# Designing a minibinder against a Cytophagales DUF302 protein

A phenylalanine stands out at the binding site of this target, a DUF302 domain-containing protein from Cytophagales. It is the lone aromatic residue on a largely helical surface dominated by charged and polar side chains.

Target sequence: MTFYSRKLKMPFEEVLNKVIQNLTQQGFTVIHMLDLRDIFQNRPGVELRNYKILGVYNPGLAYRAITLAPHIGIMLPCNVVIQESENGEVDISAINPLETIAPDQQTPALEDIAQETGIRLRASVDFIARASRQPGLAGSTIP

The starting minibinder, 75 residues long: SRVTAAELRRAIRRARRAGRLDLPIPRLFEVDDDDIVDLDELLEDMVEFYTPNEGEEGPAIAREVLRILEEELAQ

A model of the two together, with the target as the first chain:
């Protein structure tokens, strides 16, 4: 999978706040937020749904990734997209970092960093709606 | 007990490749290969890291993760 995605029936601003909170708890820093609807609002005849792009990274993971792969910085802010979707839903999408590594640059050490990052991104999205009751453990038969 | 960061990362990789582990491991990937990781301290870090999302189950989940890692380290 090139990216990880989830749709929620929750107000957009509530999703945004919760995902930022969860990303922070998972050790990410939100470096920037692009508000594309705001960016496009001055163009005549252009309307866009609420669509925001968060750039996030973990400093320790990023430092090690750059040490192992000098050009990885072109992929380093992991993008998390939050957008309005059909039927009043909000779509959250996050990059799968393992898919951003060129095949000839993959090493076990870089794979470890990419997997750790991806697991944390997925957790940041999953806990918004409590979609998983026991992440990382098999089974979901919790009462 | 104590292991190097490189040894522990290898154990994590094996567990993840085997489908036995899909939880984050705090602070481990920030340190040098030769740094020593104290597994008791790692357990405390994991408890702190998992509890906000898992609540009362956090400590039990952390102990299970440690058990998996110890099994991989023994191989």
């Amino acid at each position: 999978m090139t990216f990880y995605s989830r749709k929620l029936k929750m107000p957009f601003e509530e999703v945004l706040n919760k995902v930022i909170q969860n990303l922070t708890q998972q050790g990410f820093t939100v470096i920037h937020m692009l508000d594309l609807r705001d960016i496009f609002q001055n163009r005549p005849g252009v309307e866009l749904r609420n669509y925001k792009i968060l750039g996030v990274y973990n400093p320790g993971l990023a430092y090690r990734a750059i040490t192992l792969a000098p050009h990885i910085g072109i992929m380093l802010p992991c993008n998390v997209v939050i957008q309005e979707s059909e039927n009043g839903e909000v779509d959250i999408s996050a990059i799968n970092p393992l898919e951003t590594i060129a095949p000839d640059q993959q090493t076990p050490a870089l794979e470890d960093i990419a997997q750790e990052t991806g697991i944390r991104l997925r957790a940041s999205v999953d806990f918004i709606a409590r979609a998983s009751r026991q992440p990382g453990l098999a089974g979901s038969t919790i009462p | 007990s104590r292991v190097t960061a490189a040894e522990l990362r290898r154990a994590i990789r094996r567990a993840r490749r085997a489908g036995r582990l899909d939880l984050p491991i705090p602070r481990l990937f920030e340190v040098d290969d030769d740094d020593i990781v104290d597994l008791d301290e790692l357990l405390e870090d994991m408890v702190e890291f998992y509890t906000p999302n898992e609540g009362e189950e956090g400590p039990a989940i952390a102990r299970e993760v440690l058990r998996i890692l110890e099994e991989e380290l023994a191989q």

All structures here are computed, and every statement about binding is a prediction drawn from a modelled interface, not a measurement.

At the start, the binder's first helix sets Arg13, Arg16 and Arg17 against the target's Asp112, Glu116 and Glu111, respectively. In the following loop, binder Asp22 pairs with target Arg122, while binder Pro24 rests on target Ile119 and Arg120. The binder's second helix reaches the target's Gln25, Gln26 and Phe127. All mutations below are in the binder.

## Candidate 1

Leucine 23 to phenylalanine, together with phenylalanine 29 to aspartate, is predicted to strengthen binding over the starting design. Both positions lie in the loop, and residue 23 only grazes target Ile119 in either form.

Phe29 lies against the target's Leu61, Asp112 and Glu116. Asp29 keeps the Leu61 contact, hydrogen-bonds to target Asn58 and forms a salt bridge with target Arg120, which plausibly outweighs its closeness to the negative Glu116. The binder also shifts, and its Glu54 leaves target Phe127. The contacts point to Asp29, though the mutations are not tested apart. Both enter the running best.

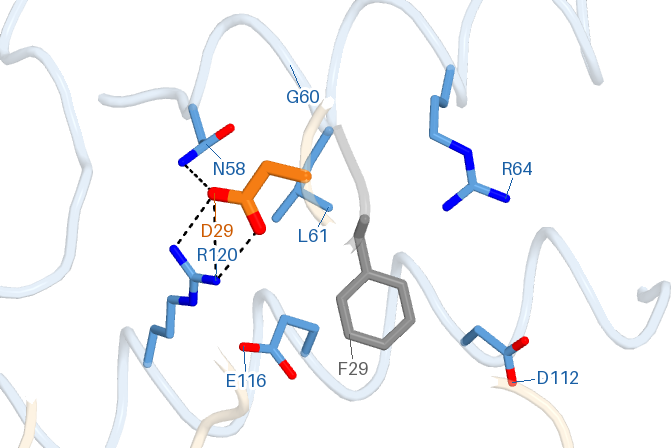
Phenylalanine 29 to aspartate, with the old side chain gray, the new one orange and target residues blue, including Asn58, Leu61, Glu116 and Arg120. In every panel, a dashed line is a polar contact in that particular model; only those that persist from model to model count as bonds in the text.

## Candidate 2

Glutamate 70 to lysine leaves the modelled interface essentially unchanged. Neither side chain has a lasting target contact from this spot on the third helix, which probably explains why the charge reversal is tolerated. The mutation is not kept.

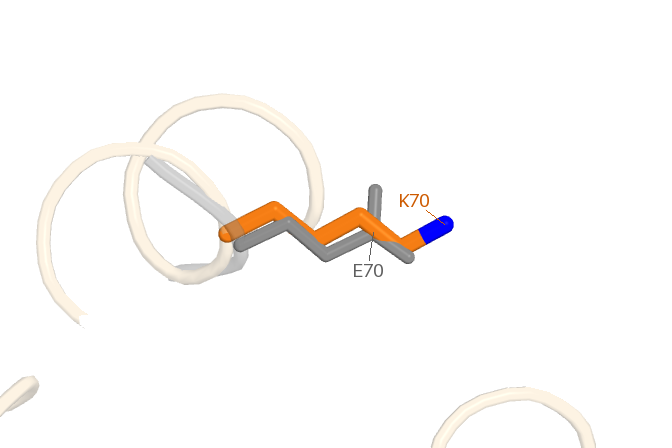
Glutamate 70 to lysine, with no target residue near enough to draw.

## Candidate 3

With aspartate 22 to proline and glutamate 30 to aspartate, the modelled interface deteriorates sharply. Pro22 touches target Thr141 but cannot replace the salt bridge to target Arg122, and it may also constrain the loop. Further along, the shorter Asp30 only skims target Gly60, where Glu30 sits snugly. The lost charge pair is a likely cause, although either mutation could contribute. The running best stands.

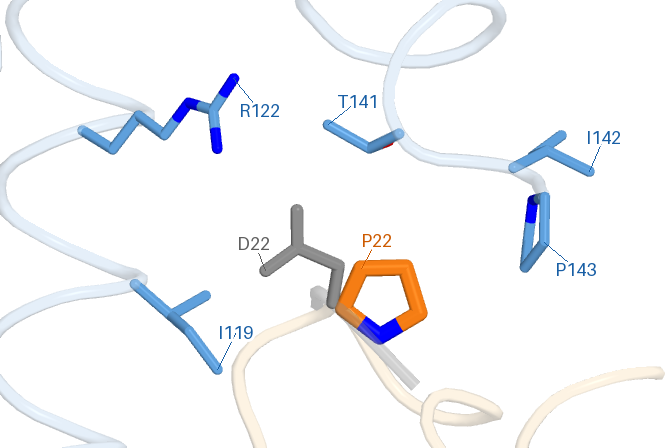
Aspartate 22 to proline, near target Ile119, Arg122 and Thr141.

## Candidate 4

Glutamate 54 to tyrosine improves the modelled interface. In the running best, Glu54 on the second helix has no stable partner, whereas Tyr54 lies against the target's Phe127 and Ile142. An aromatic ring presumably suits these nonpolar neighbours better than a carboxylate, which is costly to remove from water.

Elsewhere, binder Arg9 settles against target Arg64, binder Asp29 eases away from target Glu116, and binder Glu30 loses its contact with target Gly60. Tyr54 is carried forward.

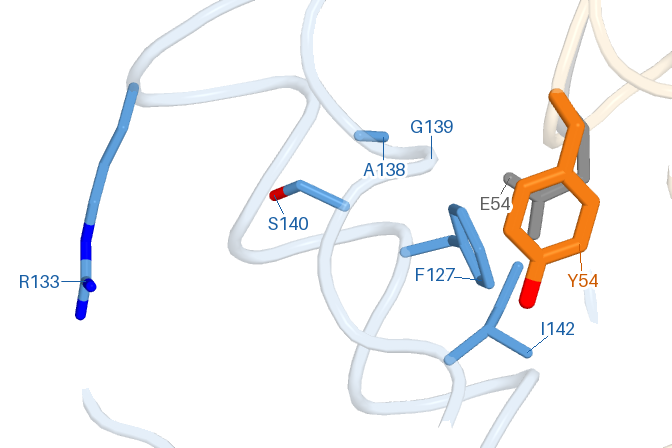
Glutamate 54 to tyrosine, with target Phe127 and Ile142 among its neighbours.

## Candidate 5

Predicted binding holds about level when isoleucine 36 changes to glutamate. This position on the second strand engages the target neither before nor after, so the added charge finds no partner there. The running best keeps Ile36.

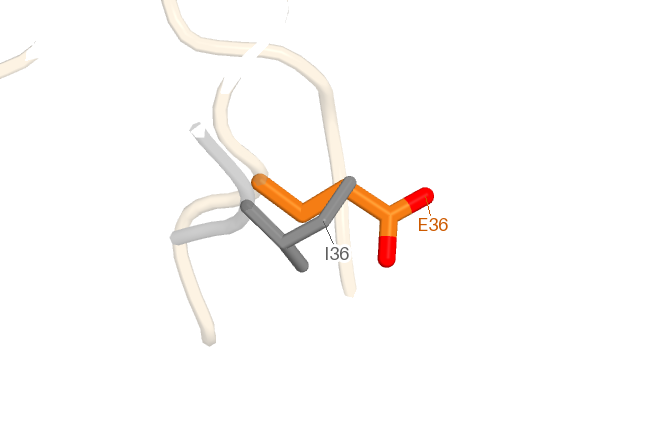
Isoleucine 36 to glutamate, too far from the target for any of its residues to appear.

## Candidate 6

Arginine 17 to methionine and tyrosine 54 to phenylalanine are together predicted to weaken binding greatly. On the first helix, neutral Met17 gives up the salt bridge to target Glu111 and gains nothing in return. Phe54 still meets target Phe127 but, lacking the hydroxyl, no longer reaches target Ile142. With losses in two separate patches, the cost cannot be assigned to one. Both mutations are dropped.

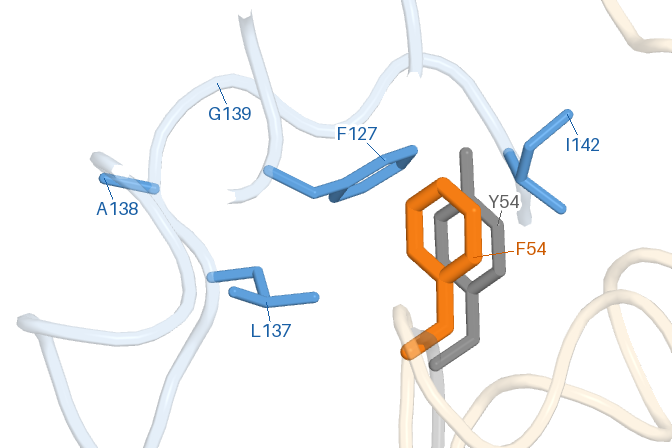
Tyrosine 54 to phenylalanine, beside target Phe127, Leu137 and Ile142.

## Candidate 7

The modelled interface deteriorates with isoleucine 25 to glutamine and aspartate 29 to tyrosine. The loop backbone at residue 25 keeps its hydrogen bond to target Glu116 but loses the one to target Arg120. Tyr29 lies on the target's Asp112 and Glu116, much as the original phenylalanine does, and forfeits aspartate's links to Asn58, Leu61 and Arg120.

The binder shifts, bringing its Glu30 onto target Gly60 and its Asp33 into a salt bridge with target Arg64, while its Arg9 and Arg13 lose close packing with target Arg64 and Asp112. The gains apparently do not repay the losses, and the candidate is set aside.

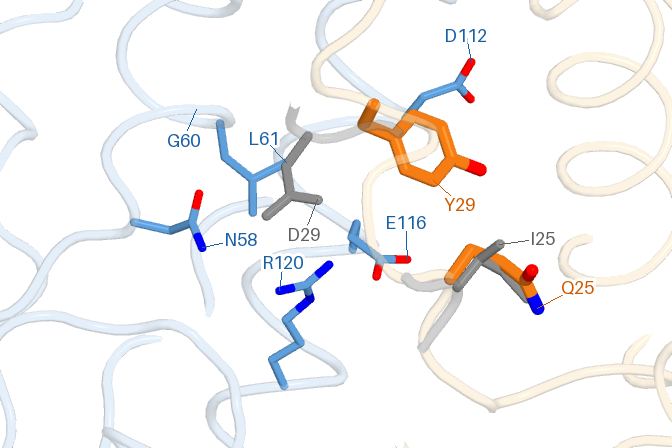
Aspartate 29 to tyrosine and isoleucine 25 to glutamine, with target Asn58, Asp112, Glu116 and Arg120.

## Candidate 8

Phenylalanine 23 to tryptophan is predicted to weaken binding. The larger ring still only brushes target Ile119 and adds a similarly faint contact with target Ala138. These contacts do not explain the decline, though the loop may accommodate the bulk poorly. The running best is unchanged.

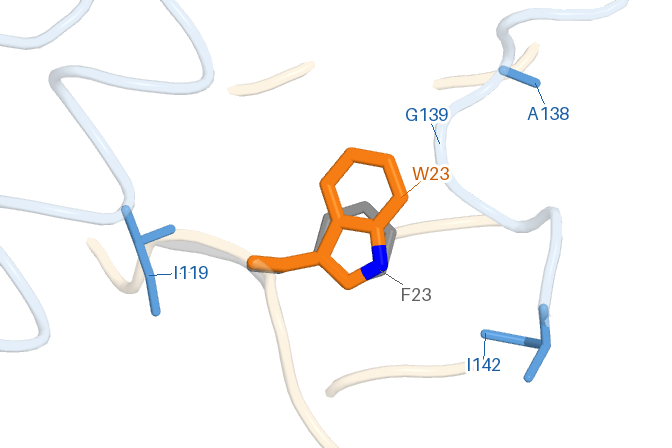
Phenylalanine 23 to tryptophan, near target Ile119, Ala138 and Ile142.

## Candidate 9

Changing phenylalanine 23 to leucine and valine 31 to alanine improves the modelled interface. Both loop positions stay marginal, with residue 23 grazing target Ile119 and residue 31 grazing target Arg64. Binder Glu30 regains target Gly60, and binder Arg9 no longer presses against the like-charged target Arg64.

Smaller side chains may let the loop settle better, but their own contacts offer no clear explanation, and neither earns sole credit. This becomes the running best, restoring the original Leu23 and adding Ala31.

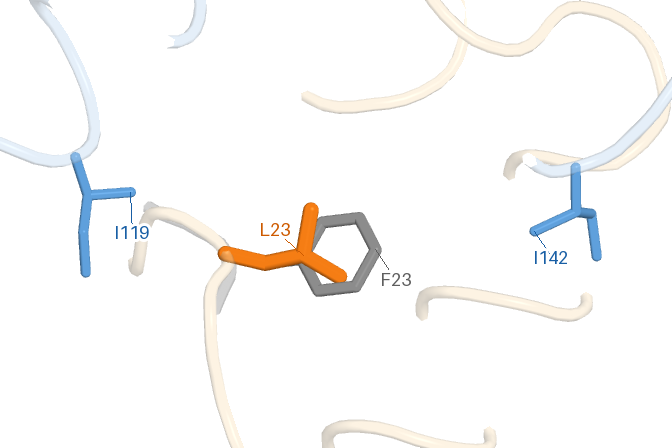
Phenylalanine 23 to leucine, with target Ile119 and Ile142.

## Candidate 10

When asparagine 53 changes to phenylalanine and isoleucine 61 to alanine, predicted binding weakens. Asn53 on the second helix contacts target Phe127, and Phe53 extends this to the target's Asn22, Gln26 and Ala123. On the third helix, Ala61 touches target Pro135, whereas Ile61 has no regular target partner.

More contact is therefore no guarantee of improvement. The ring may cover polar groups without satisfying them, or alanine may loosen the binder's own packing. Neither is retained.

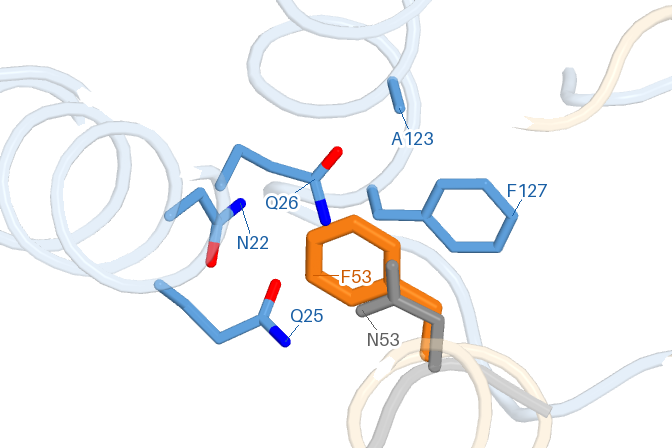
Asparagine 53 to phenylalanine, among target Asn22, Gln26, Ala123 and Phe127.

## Candidate 11

Arginine 16 to methionine, paired with aspartate 29 to glutamate, makes the modelled interface deteriorate severely. The binder can no longer be placed reliably, so only the old contacts can be read. Arg16 lies along target Ile119 and forms a salt bridge with target Glu116, which methionine cannot do. Glu29 keeps its charge, but its extra length may fit poorly between target Asn58 and Arg120. The running best stays.

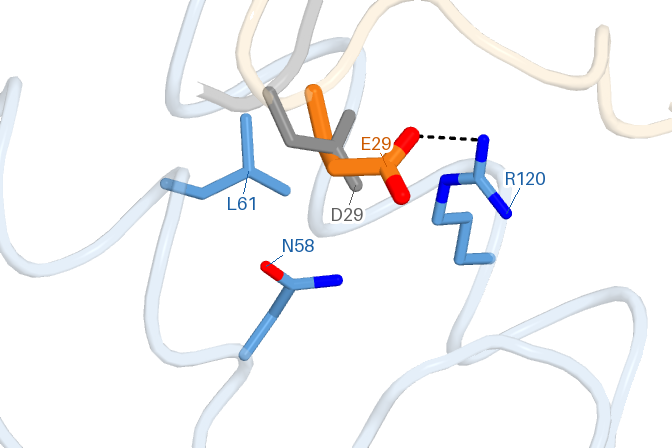
Aspartate 29 to glutamate, with target Asn58, Leu61 and Arg120.

## Candidate 12

Arginine 13 to glutamine and asparagine 53 to serine are predicted to weaken binding by a wide margin, and no trustworthy arrangement of the complex emerges. In the running best, Arg13 spans the target's Pro108, Glu111 and Asp112, pairing its charge with the last, while Asn53 rests on target Phe127. Glutamine lacks that charge and serine has less reach, so both patches may suffer. The pair is discarded.

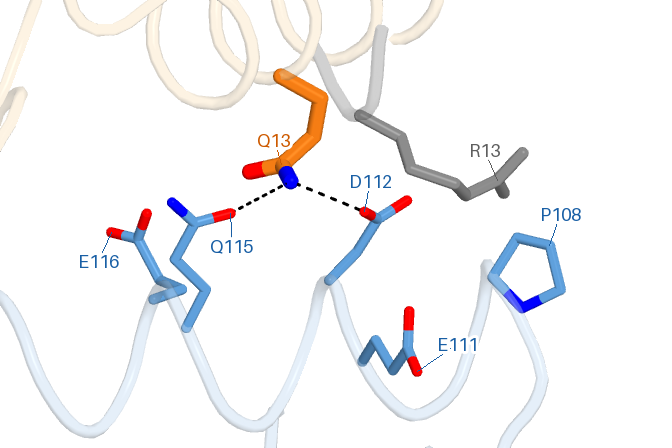
Arginine 13 to glutamine, near target Pro108, Glu111 and Asp112.

## Candidate 13

With arginine 9 to glutamate and arginine 16 to histidine, the modelled interface deteriorates drastically. The binder's position becomes too uncertain to assign new contacts. Glu9 might be expected to relieve repulsion from target Arg64, but the shorter, mostly neutral histidine is unlikely to reproduce Arg16's salt bridge to target Glu116. As in candidate 11, losing Arg16 is a suspect without being isolated. Neither mutation goes forward.

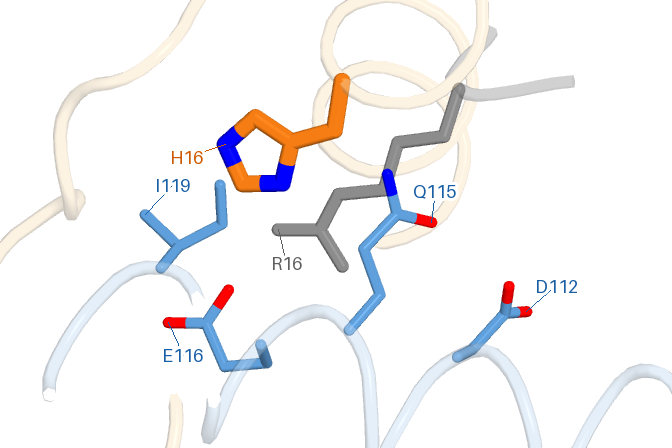
Arginine 16 to histidine, alongside target Gln115, Glu116 and Ile119.

## Candidate 14

Aspartate 22 to phenylalanine plus isoleucine 61 to glycine is predicted to weaken binding substantially. Phe22 trades the salt bridge with target Arg122 for glancing contacts with target Ile119 and Ser140, and binder Arg16 fits less closely against target Glu116. Residue 61 stays off the target, although glycine could destabilize its helix. The result echoes candidate 3, which also removes Asp22, and the running best holds.

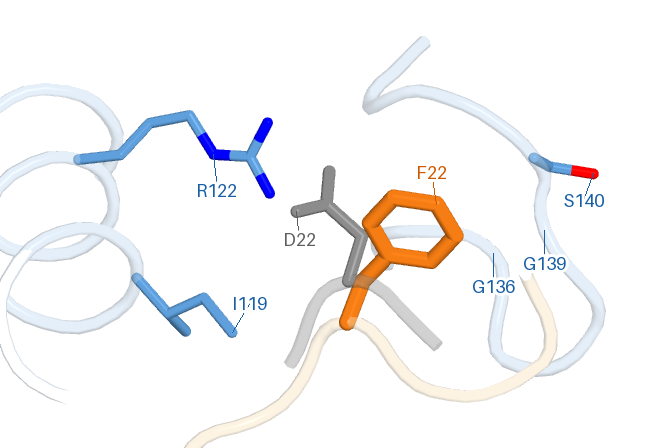
Aspartate 22 to phenylalanine, with target Ile119, Arg122 and Ser140.

## Candidate 15

The modelled interface deteriorates steeply on changing arginine 17 to glutamate and aspartate 29 to glutamine. Glu17 loses the salt bridge to target Glu111 and brings negative charge toward an acidic patch. Gln29 lies on target Gly60 and Leu61 and avoids repulsion from target Glu116, but gives up the bonds to target Asn58 and Arg120.

Packing along the first helix changes too: Arg9 meets target Arg64, Arg13 leaves target Glu111, and Arg16 moves from target Glu116 to Gln115. The lost charge pairs probably dominate. Both mutations are rejected.

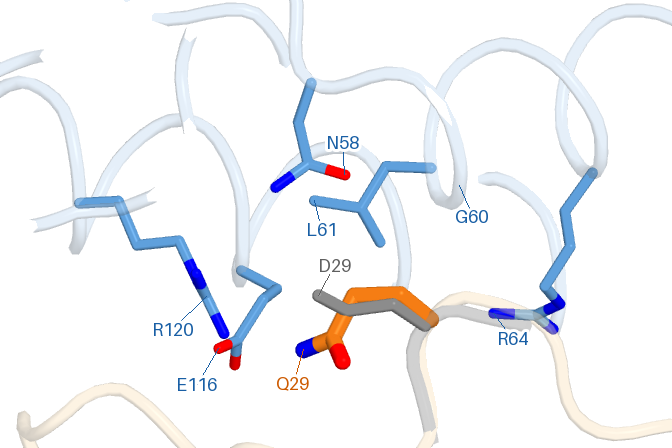
Aspartate 29 to glutamine, among target Asn58, Gly60, Leu61 and Arg120.

## Candidate 16

Proline 26 to leucine is predicted to weaken binding severely. Pro26 makes only slight contact with target Arg120, yet with leucine the binder has no dependable placement. So small a contact does not account for this. Proline's rigid backbone may instead shape the loop that presents Ile25 and Asp29. Pro26 stays.

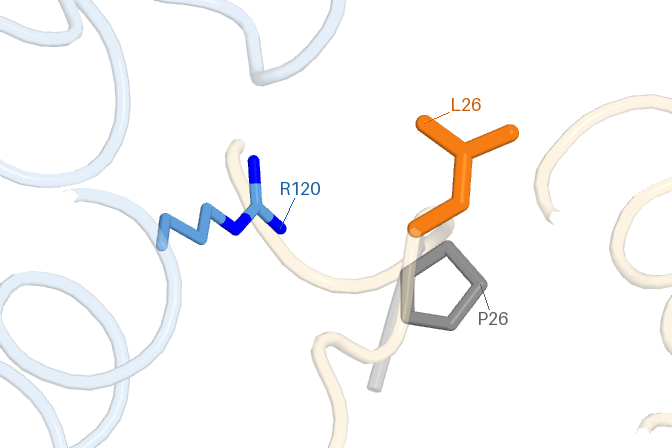
Proline 26 to leucine, beside target Arg120.

## Candidate 17

Proline 52 to phenylalanine causes the modelled interface to deteriorate greatly. Either residue rests on target Gln25, so the contacts leave the result unexplained. Proline may set the local shape of the second helix, or a large ring may suit this polar spot poorly. The mutation is not adopted.

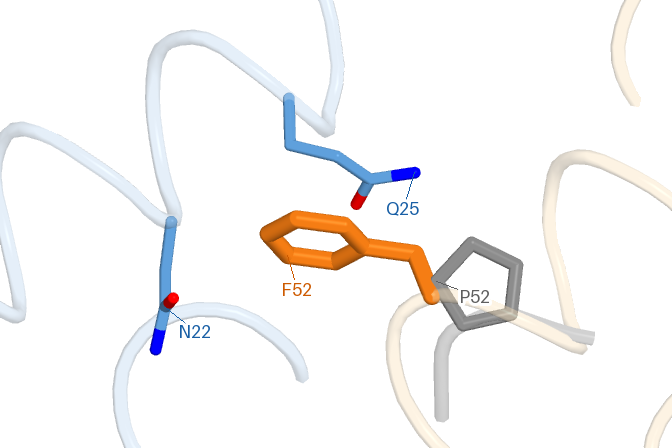
Proline 52 to phenylalanine, with target Asn22 and Gln25.

## The resulting design

Candidate 9 is the overall best, with a confidently modelled interface and much stronger predicted binding than the start. Its net mutations are phenylalanine 29 to aspartate, valine 31 to alanine and glutamate 54 to tyrosine.

Final sequence: SRVTAAELRRAIRRARRAGRLDLPIPRLDEADDDDIVDLDELLEDMVEFYTPNYGEEGPAIAREVLRILEEELAQ

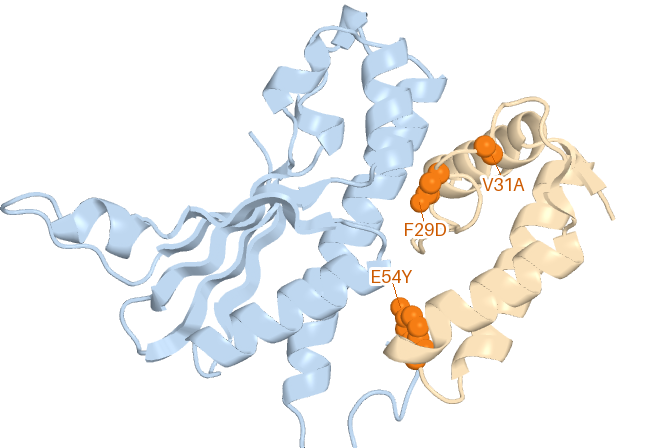
The whole final complex, with the target pale blue, the binder pale orange and side chains that differ from the start as orange spheres.

## What this target wants from a binder

The predictions favor matched charges. Binder arginines at 13, 16 and 17 face the target's Asp112, Glu116 and Glu111, while binder aspartates at 22 and 29 meet the target's Arg122 and Arg120. Asp29 also hydrogen-bonds to target Asn58. Every candidate that replaces one of these binder residues fares worse, although each carries a second mutation.

On the second helix, the predictions favor tyrosine at 54 against target Phe127, the one gain traced to a single mutation. Beside it, binder Asn53 shares that target ring, and binder Phe49 and Pro52 cover target Gln26 and Gln25. In the loop, Pro24 rests on target Ile119 and Arg120, and the Ile25 backbone bonds to target Glu116 and Arg120. Modest side chains, leucine at 23 with alanine at 31, suit the margins.

The predictions argue against replacing Pro26 or Pro52 with larger hydrophobic residues, placing tryptophan at 23, or trading salt bridges for nonpolar contact. Shrinking Ile61 is also suspect, though never tested alone. The charge changes tried away from the interface, at binder positions 36 and 70, offer no predicted benefit.